# Mutating a minibinder against an RNase H family protein

The target is an RNase H family protein from the Rhizobium/Agrobacterium group.

Target sequence: MPSIQQSPVHQPHRSTADLKQVTPGLVTLFCDVSFCPNTGAAGYGAWYRADDMEKGKFFGEAIPVSCRSSNDAEFWGLAMAMRHVSKVLAEKVTTVVLQCDNIAALSWMREFHPNAAAVGEHHLTHDIPPPPKTYPRAMATAVGMVRAMEPSVRVWLKHVKGHSKSKSARSWVNGKCDRLAREYMVARRGLRRV

Starting binder sequence: EEEEEEEEEEEELKKEAFDTVLNMIAMGDDDELREFIIKHRKKYGKRYVVRLLRKMARKLFKDGDISRKTLRNALRRLRRIARKIRRQ

In silico complex, binder last:
Amino acid sequence: MPSIQQSPVHQPHRSTADLKQVTPGLVTLFCDVSFCPNTGAAGYGAWYRADDMEKGKFFGEAIPVSCRSSNDAEFWGLAMAMRHVSKVLAEKVTTVVLQCDNIAALSWMREFHPNAAAVGEHHLTHDIPPPPKTYPRAMATAVGMVRAMEPSVRVWLKHVKGHSKSKSARSWVNGKCDRLAREYMVARRGLRRV
Amino acid sequence: EEEEEEEEEEEELKKEAFDTVLNMIAMGDDDELREFIIKHRKKYGKRYVVRLLRKMARKLFKDGDISRKTLRNALRRLRRIARKIRRQ
């Protein structure tokens, strides 16, 4: 397993003119989720790339709760993926381009994140269904994670559709994230032998 | 009115160009960049389309979203891709 490449130096942000912008951090983050409706097990697979990285990095994890829907699972995945990126990139992140194919999860991210906005013509809040009555309680930890995120970090929400016809870098990233998500969901599901 | 319709179309093009540049920088997605230039070169001309893409990359830099190194790499990559596409 390749280790996570740590940045060799954390550079504190300064209020002096250009020192604050010495390492601006545009980070692209794509997240996909796999959800098993019979068990509620879920996992996410994700990929990020900061603008100073030569190659992006895959990561993922099982969702630590039983989810009630794929939308809940996807929002959990976004929250966990964003938290991971915040930890590994720390003070280098100024903007995150958050990508996924689930409009409801992006809309909840827009609702709860202190500095999220849609990129381009993606109008996510107008299409958000009402939240389930139990959603806030079941999702309280994920919502809390999102609300506590650094407000100076801008999040640009981007809905992406699956274009699996061409062999693009996006298609390869999407496929790997989908496989990781499924592997983590299956691993979580296996813990429930009952 | 015809002027309002042209303004709407140009604003839409700018939004699409910005999104395309983000994808090139973030994902290394040359296919979407190539398709964008091919899609719009007939109506607007290749030179204009490429200049618009450069403008979007420079906007990201001026707004503090990307580093100077990232801007240089993006502009170099854009030039390489644009050279492979016919003007018409």

All structures and binding effects here are computed predictions, not experimental measurements.

## 1. E11R

Binder E11, in helix 1, has no lasting contact with the target. Prediction places E11R about level with the starting design, which remains the running best. The variant's binding geometry is uncertain, but charge here seems to matter little.

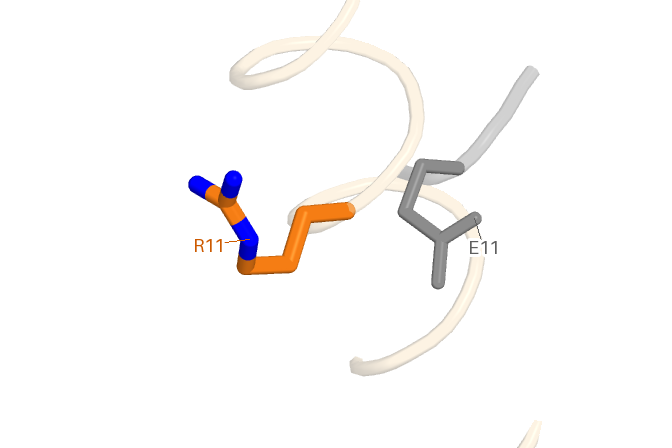
E11R, with the old side chain gray and the new one orange; target residues, blue in close-ups, are too distant to appear. Here and below, any dashes link polar atoms that lie close in one sampled model; the text follows the consensus of the predictions, so the two can differ.

## 2. N23Y

Binder N23, in helix 1, hydrogen-bonds to target R170. With N23Y introduced, predicted affinity falls. The tyrosine cannot be placed reliably; its rigid ring may be too bulky for this site.

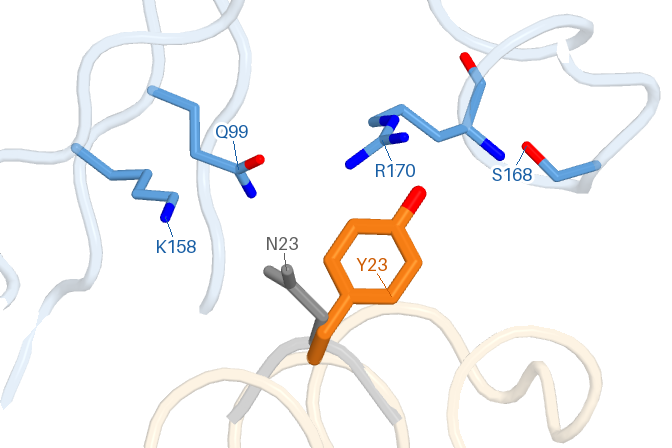
N23Y with target Q99, K158, S168 and R170.

## 3. D29E/T70V

Binder loop residue D29 grazes target S168 and R170, while T70, in helix 4, rests against target D51 and hydrogen-bonds to its backbone. The D29E/T70V variant's predicted affinity is higher, and it becomes the running best.

E29 now lies against target A169, and V70 keeps the D51 contact without the hydrogen bond. Binder D65 also loses its hydrogen bonds to target L26 and T95, as does binder S67 to target D51. Glutamate's longer reach or valine's nonpolar surface may compensate, but neither mutation is tested alone.

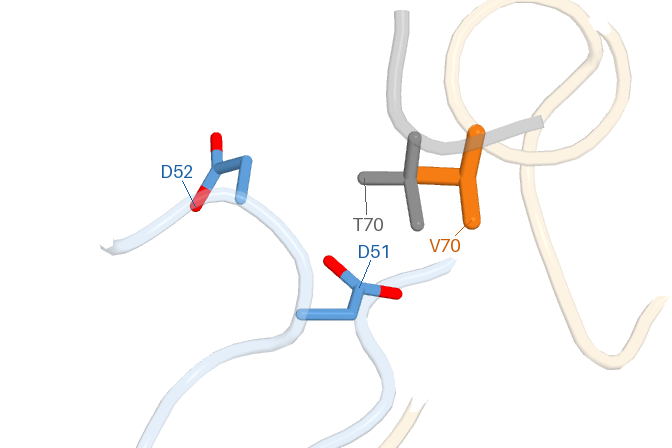
T70V with target D51 and D52.

## 4. K15S

Binder K15, in helix 1, only brushes target T125. With K15S on the binder, modelled affinity decreases sharply. No dependable bound structure emerges, and the faint original contact does not explain so large a loss.

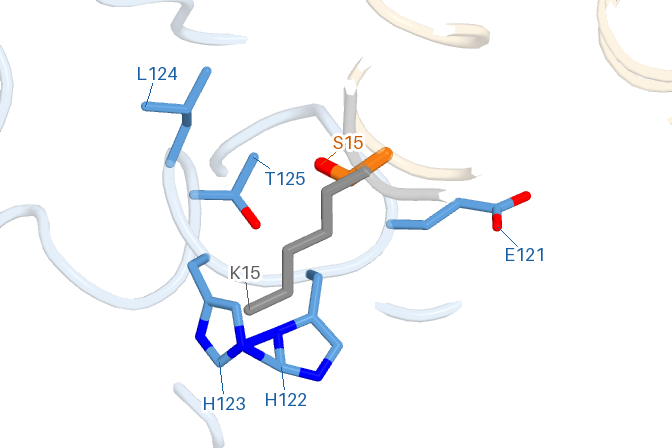
K15S with target residues E121 through T125.

## 5. K15Y/I66L

This candidate changes binder K15 again, along with loop residue I66, which leans on target L26. The K15Y/I66L variant shows much poorer predicted binding. Its contacts are uncertain. Losing lysine may be enough, given K15S, though I66L could contribute.

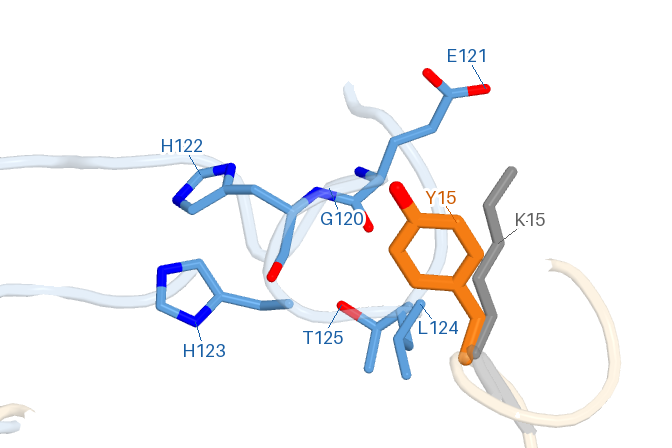
K15Y, laid onto the earlier design's pose, with target residues G120 through T125.

## 6. D19N/L60F

Binder D19, in helix 1, forms a salt bridge with target K158, and L60, in helix 3, sits against target W156. Prediction places D19N/L60F below the running best. The bound arrangement is unresolved; either the lost negative charge or crowding by phenylalanine could be responsible.

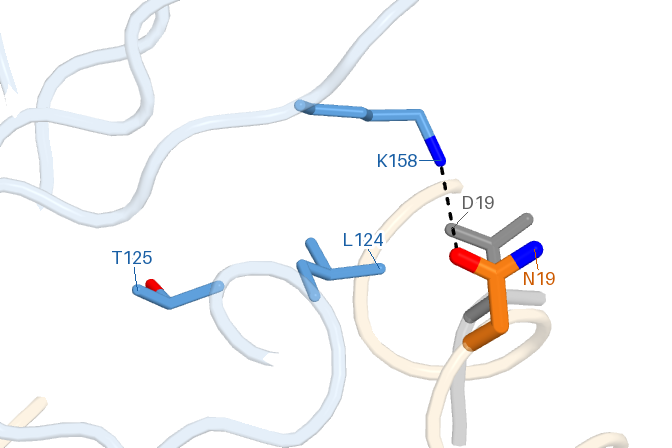
D19N with target L124, T125 and K158.

## 7. D19I

Here the binder aspartate that pairs with target K158 changes alone. With D19I introduced, expected affinity falls steeply. No reliable contacts can be assigned, but both candidates altering position 19 are consistent with a preference for a small acidic side chain.

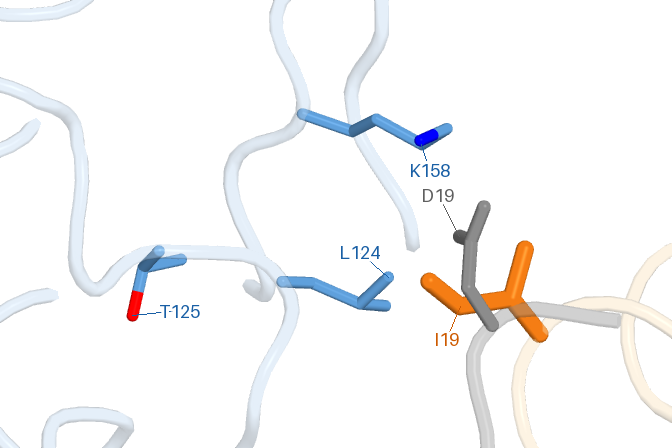
D19I with target L124, T125 and K158.

## 8. I25H

Binder I25, in helix 1, hydrogen-bonds through its backbone to target R49. The I25H variant's computed affinity is lower than that of the running best. Its placement is doubtful, and since histidine offers the same backbone groups, the original contact does not explain the decline.

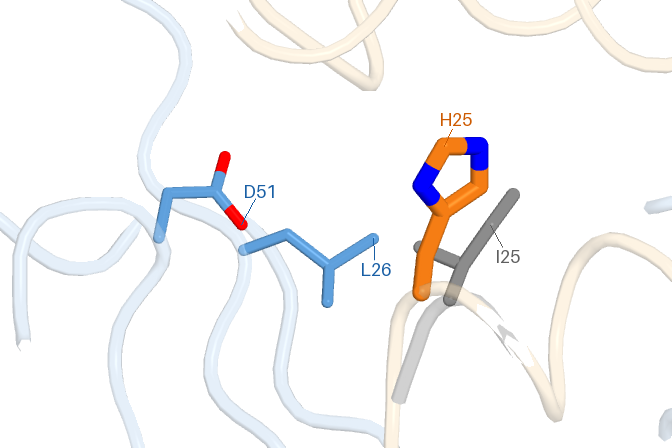
I25H with target L26 and D51.

## 9. K15W

A large aromatic residue replaces the binder lysine that skims target T125. With K15W on the binder, predicted affinity decreases greatly. The geometry is again unclear. Small and large replacements both fare badly, suggesting that lysine's charge or flexibility matters.

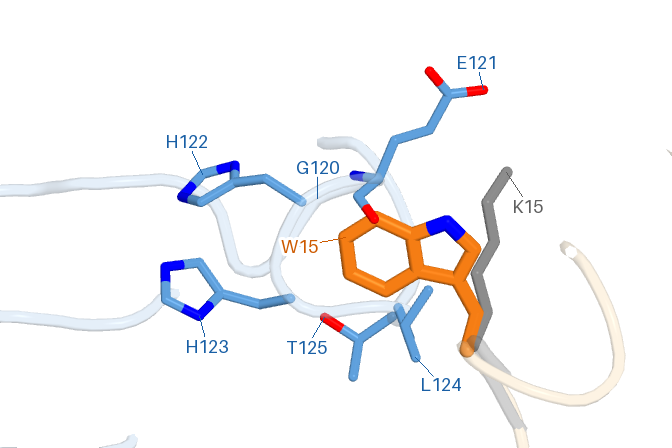
K15W, laid onto the earlier design's pose, with target residues G120 through T125.

## 10. D65L/S67V

In a binder loop, D65 forms a salt bridge with target R154 and contacts target W156, while S67 lightly touches target T23 and P24. The D65L/S67V variant shows poorer modelled binding. Without a trustworthy structure or separate tests, the loss cannot be assigned to either mutation.

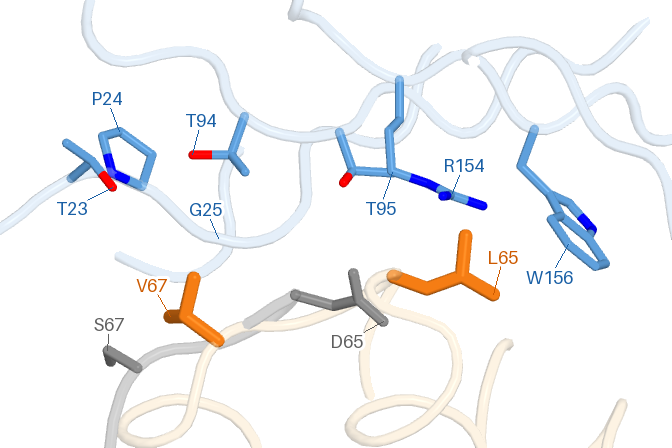
D65L/S67V with target residues including T23, P24, T95, R154 and W156.

## 11. F18L

Binder F18, in helix 1, nestles against target H123 and L124 in the running best. Prediction places F18L far below that design. Leucine's position is uncertain, but it probably cannot replace the broad, flat surface of the ring.

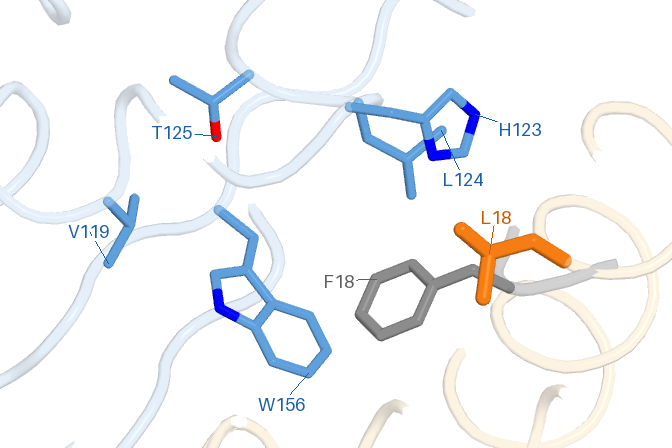
F18L with target V119, H123, L124, T125 and W156.

## 12. N23F/K59P

Binder N23 now hydrogen-bonds to target K158 and R170, and K59, in helix 3, just reaches target H122. With N23F/K59P introduced, computed affinity falls.

F23 lies against target Q99, K158 and R170, and P59 grazes target H123. Binder D63 and D65 gain hydrogen bonds to target R154 and T95, respectively, while binder M27 loses its packing against R170. The ring may displace M27, or proline may disturb helix 3; the effects cannot be separated.

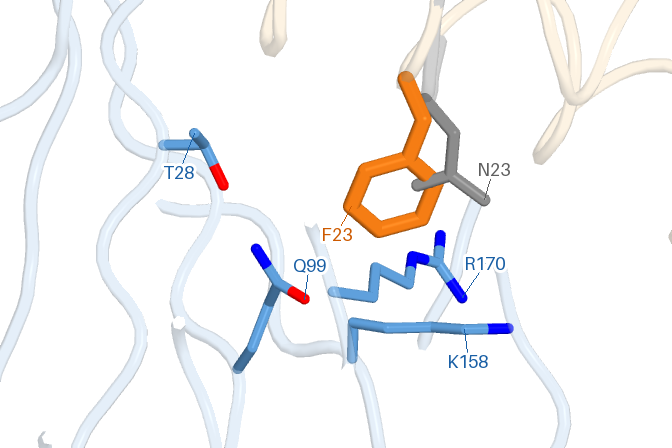
N23F with target T28, Q99, K158 and R170.

## 13. F18R/S67V

This candidate replaces binder F18, which contacts target H123 and L124, and binder S67, which brushes target T23 and P24. The F18R/S67V variant's expected affinity is far lower. Its binding mode is unsettled. Losing the ring is a plausible cause, given F18L, although S67V may add to the cost.

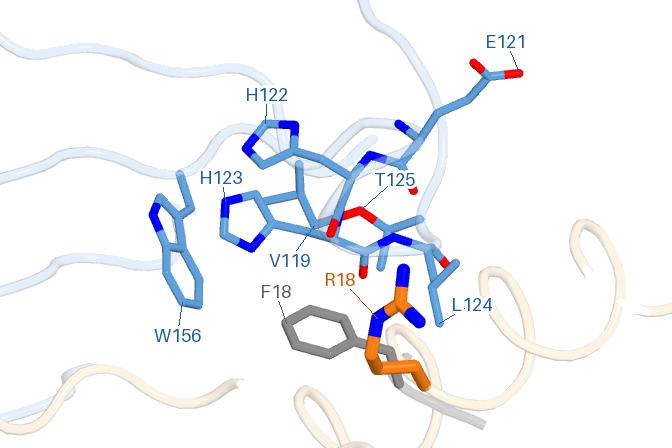
F18R, laid onto the earlier design's pose, with target residues including H122, H123, L124 and W156.

## 14. N23M

Methionine replaces the binder asparagine that hydrogen-bonds to target K158 and R170. With N23M on the binder, predicted affinity increases, and the mutation joins D29E/T70V in the running best.

M23 gives up those hydrogen bonds and packs against K158. Lysine has a hydrocarbon stem beneath its charged tip, and flexible methionine may fit along it more easily than a rigid aromatic ring.

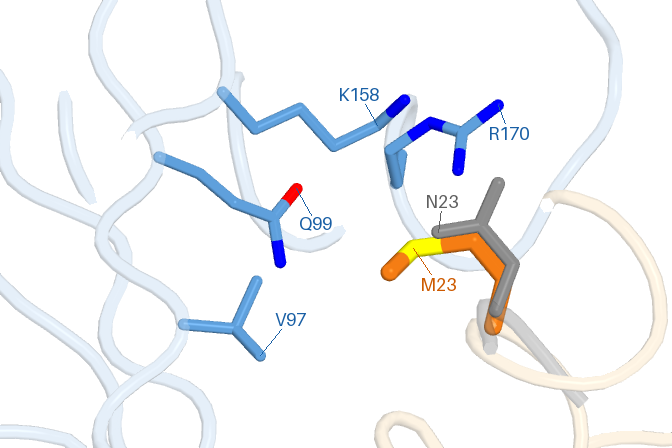
N23M with target V97, Q99, K158 and R170.

## 15. G64Y

Binder G64, in the loop after helix 3, makes glancing contact with target P24. The G64Y variant shows much poorer predicted binding. No clear bound arrangement results. Glycine permits backbone angles that other residues resist, so tyrosine may distort the loop or simply lack room.

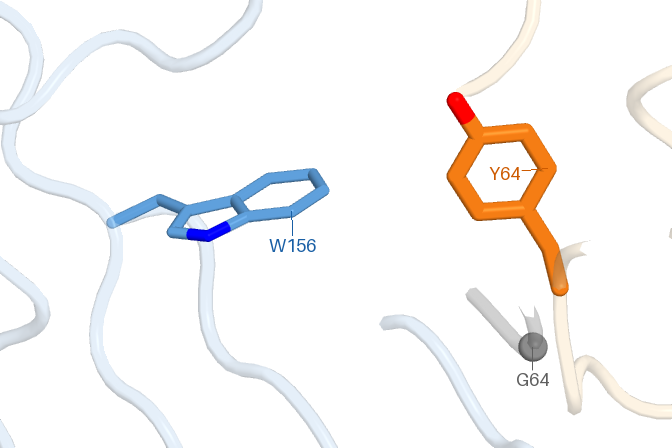
G64Y, laid onto the earlier design's pose, with target W156.

## 16. D65V

Binder D65 still pairs with target R154 and rests against target W156. Prediction places D65V far above the running best, and the mutation is carried forward.

V65 packs against target L26, T95 and W156. The salt bridge disappears, but binder D63 gains a backbone hydrogen bond to R154. A compact hydrophobic side chain probably suits this largely nonpolar patch better than a carboxylate. The earlier D65L/S67V result may therefore reflect leucine's different shape or the accompanying mutation.

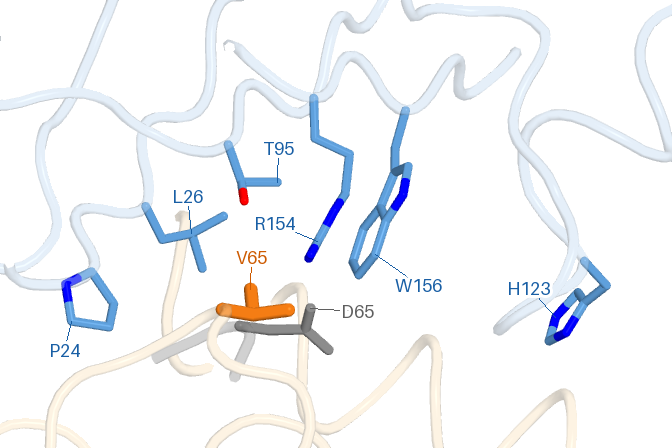
D65V with target P24, L26, T95, H123, R154 and W156.

## 17. E32K

Binder E32, in helix 2, forms a salt bridge with target R170. With E32K introduced, modelled affinity falls sharply.

K32 has no persistent target contact. Binder E29 leaves target A169 to pair with R170, and binder M27 gains contact with target T28. These adjustments apparently cannot offset replacing an attractive charge with a repulsive one.

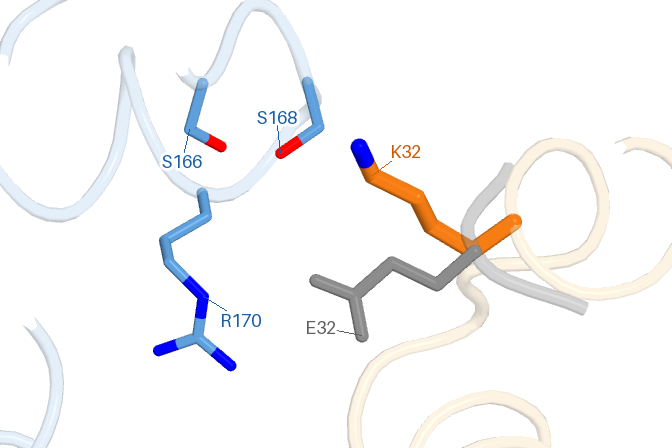
E32K with target S166, S168 and R170.

## 18. L22M/M27L

In binder helix 1, L22 sits against target L26, V97 and W156, and M27 against target W47 and R170. The L22M/M27L variant's predicted affinity is far lower than that of the running best.

M22 keeps V97 and W156 but trades L26 for target L124, while L27 retains only W47. Binder A26 gains contact with target L26. Both positions remain hydrophobic, so shape and reach probably matter, though neither mutation can be singled out.

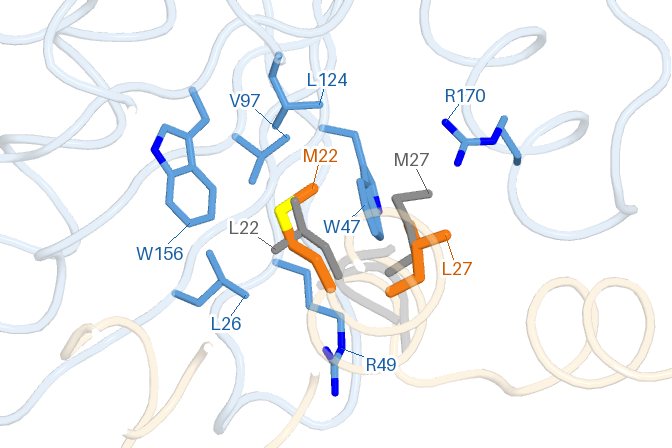
L22M/M27L with target residues including L26, W47, V97, L124, W156 and R170.

## What this target wants from a binder

The best design overall carries N23M/D29E/D65V/T70V. Its interface is modelled with confidence, and it is predicted to bind far better than the starting design.

Final binder sequence: EEEEEEEEEEEELKKEAFDTVLMMIAMGEDDELREFIIKHRKKYGKRYVVRLLRKMARKLFKDGVISRKVLRNALRRLRRIARKIRRQ

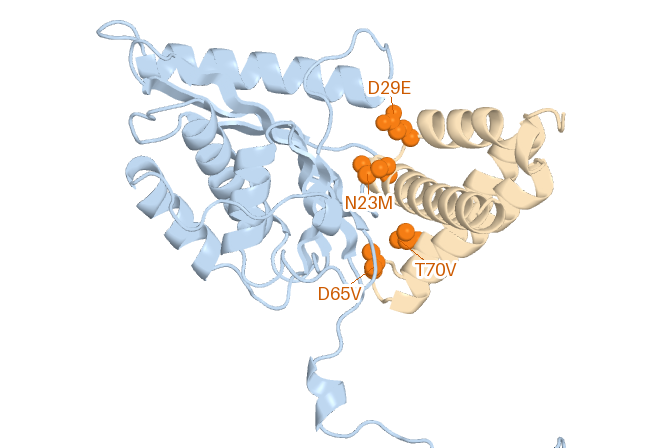
The final complex, with the target pale blue, the binder pale orange and side chains that differ from the start as orange spheres.

The predictions favor closely fitted hydrophobic side chains over the target strands bearing L26, T95, V97 and W156, supplied by binder F18, L22, L60, V65 and I66. Valine at 65 and flexible methionine at 23, against target K158, each improve predicted binding by themselves. Binder E29 and V70 are supported only as a pair.

Around this core, the predictions favor keeping binder K15, aromatic F18 and acidic D19, all of which meet target H123 in the final model. Target R170 is best served by an acidic residue at binder position 32, with binder M27 reaching both it and target W47. The backbones of binder I25 and A26 hydrogen-bond to target R49.

The changes to avoid in the binder, by these predictions, are replacing K15 or D19, removing the ring at 18, placing an aromatic ring at 23 or histidine at 25, reversing the charge at 32, adding bulk at G64, and swapping the residues at 22 and 27.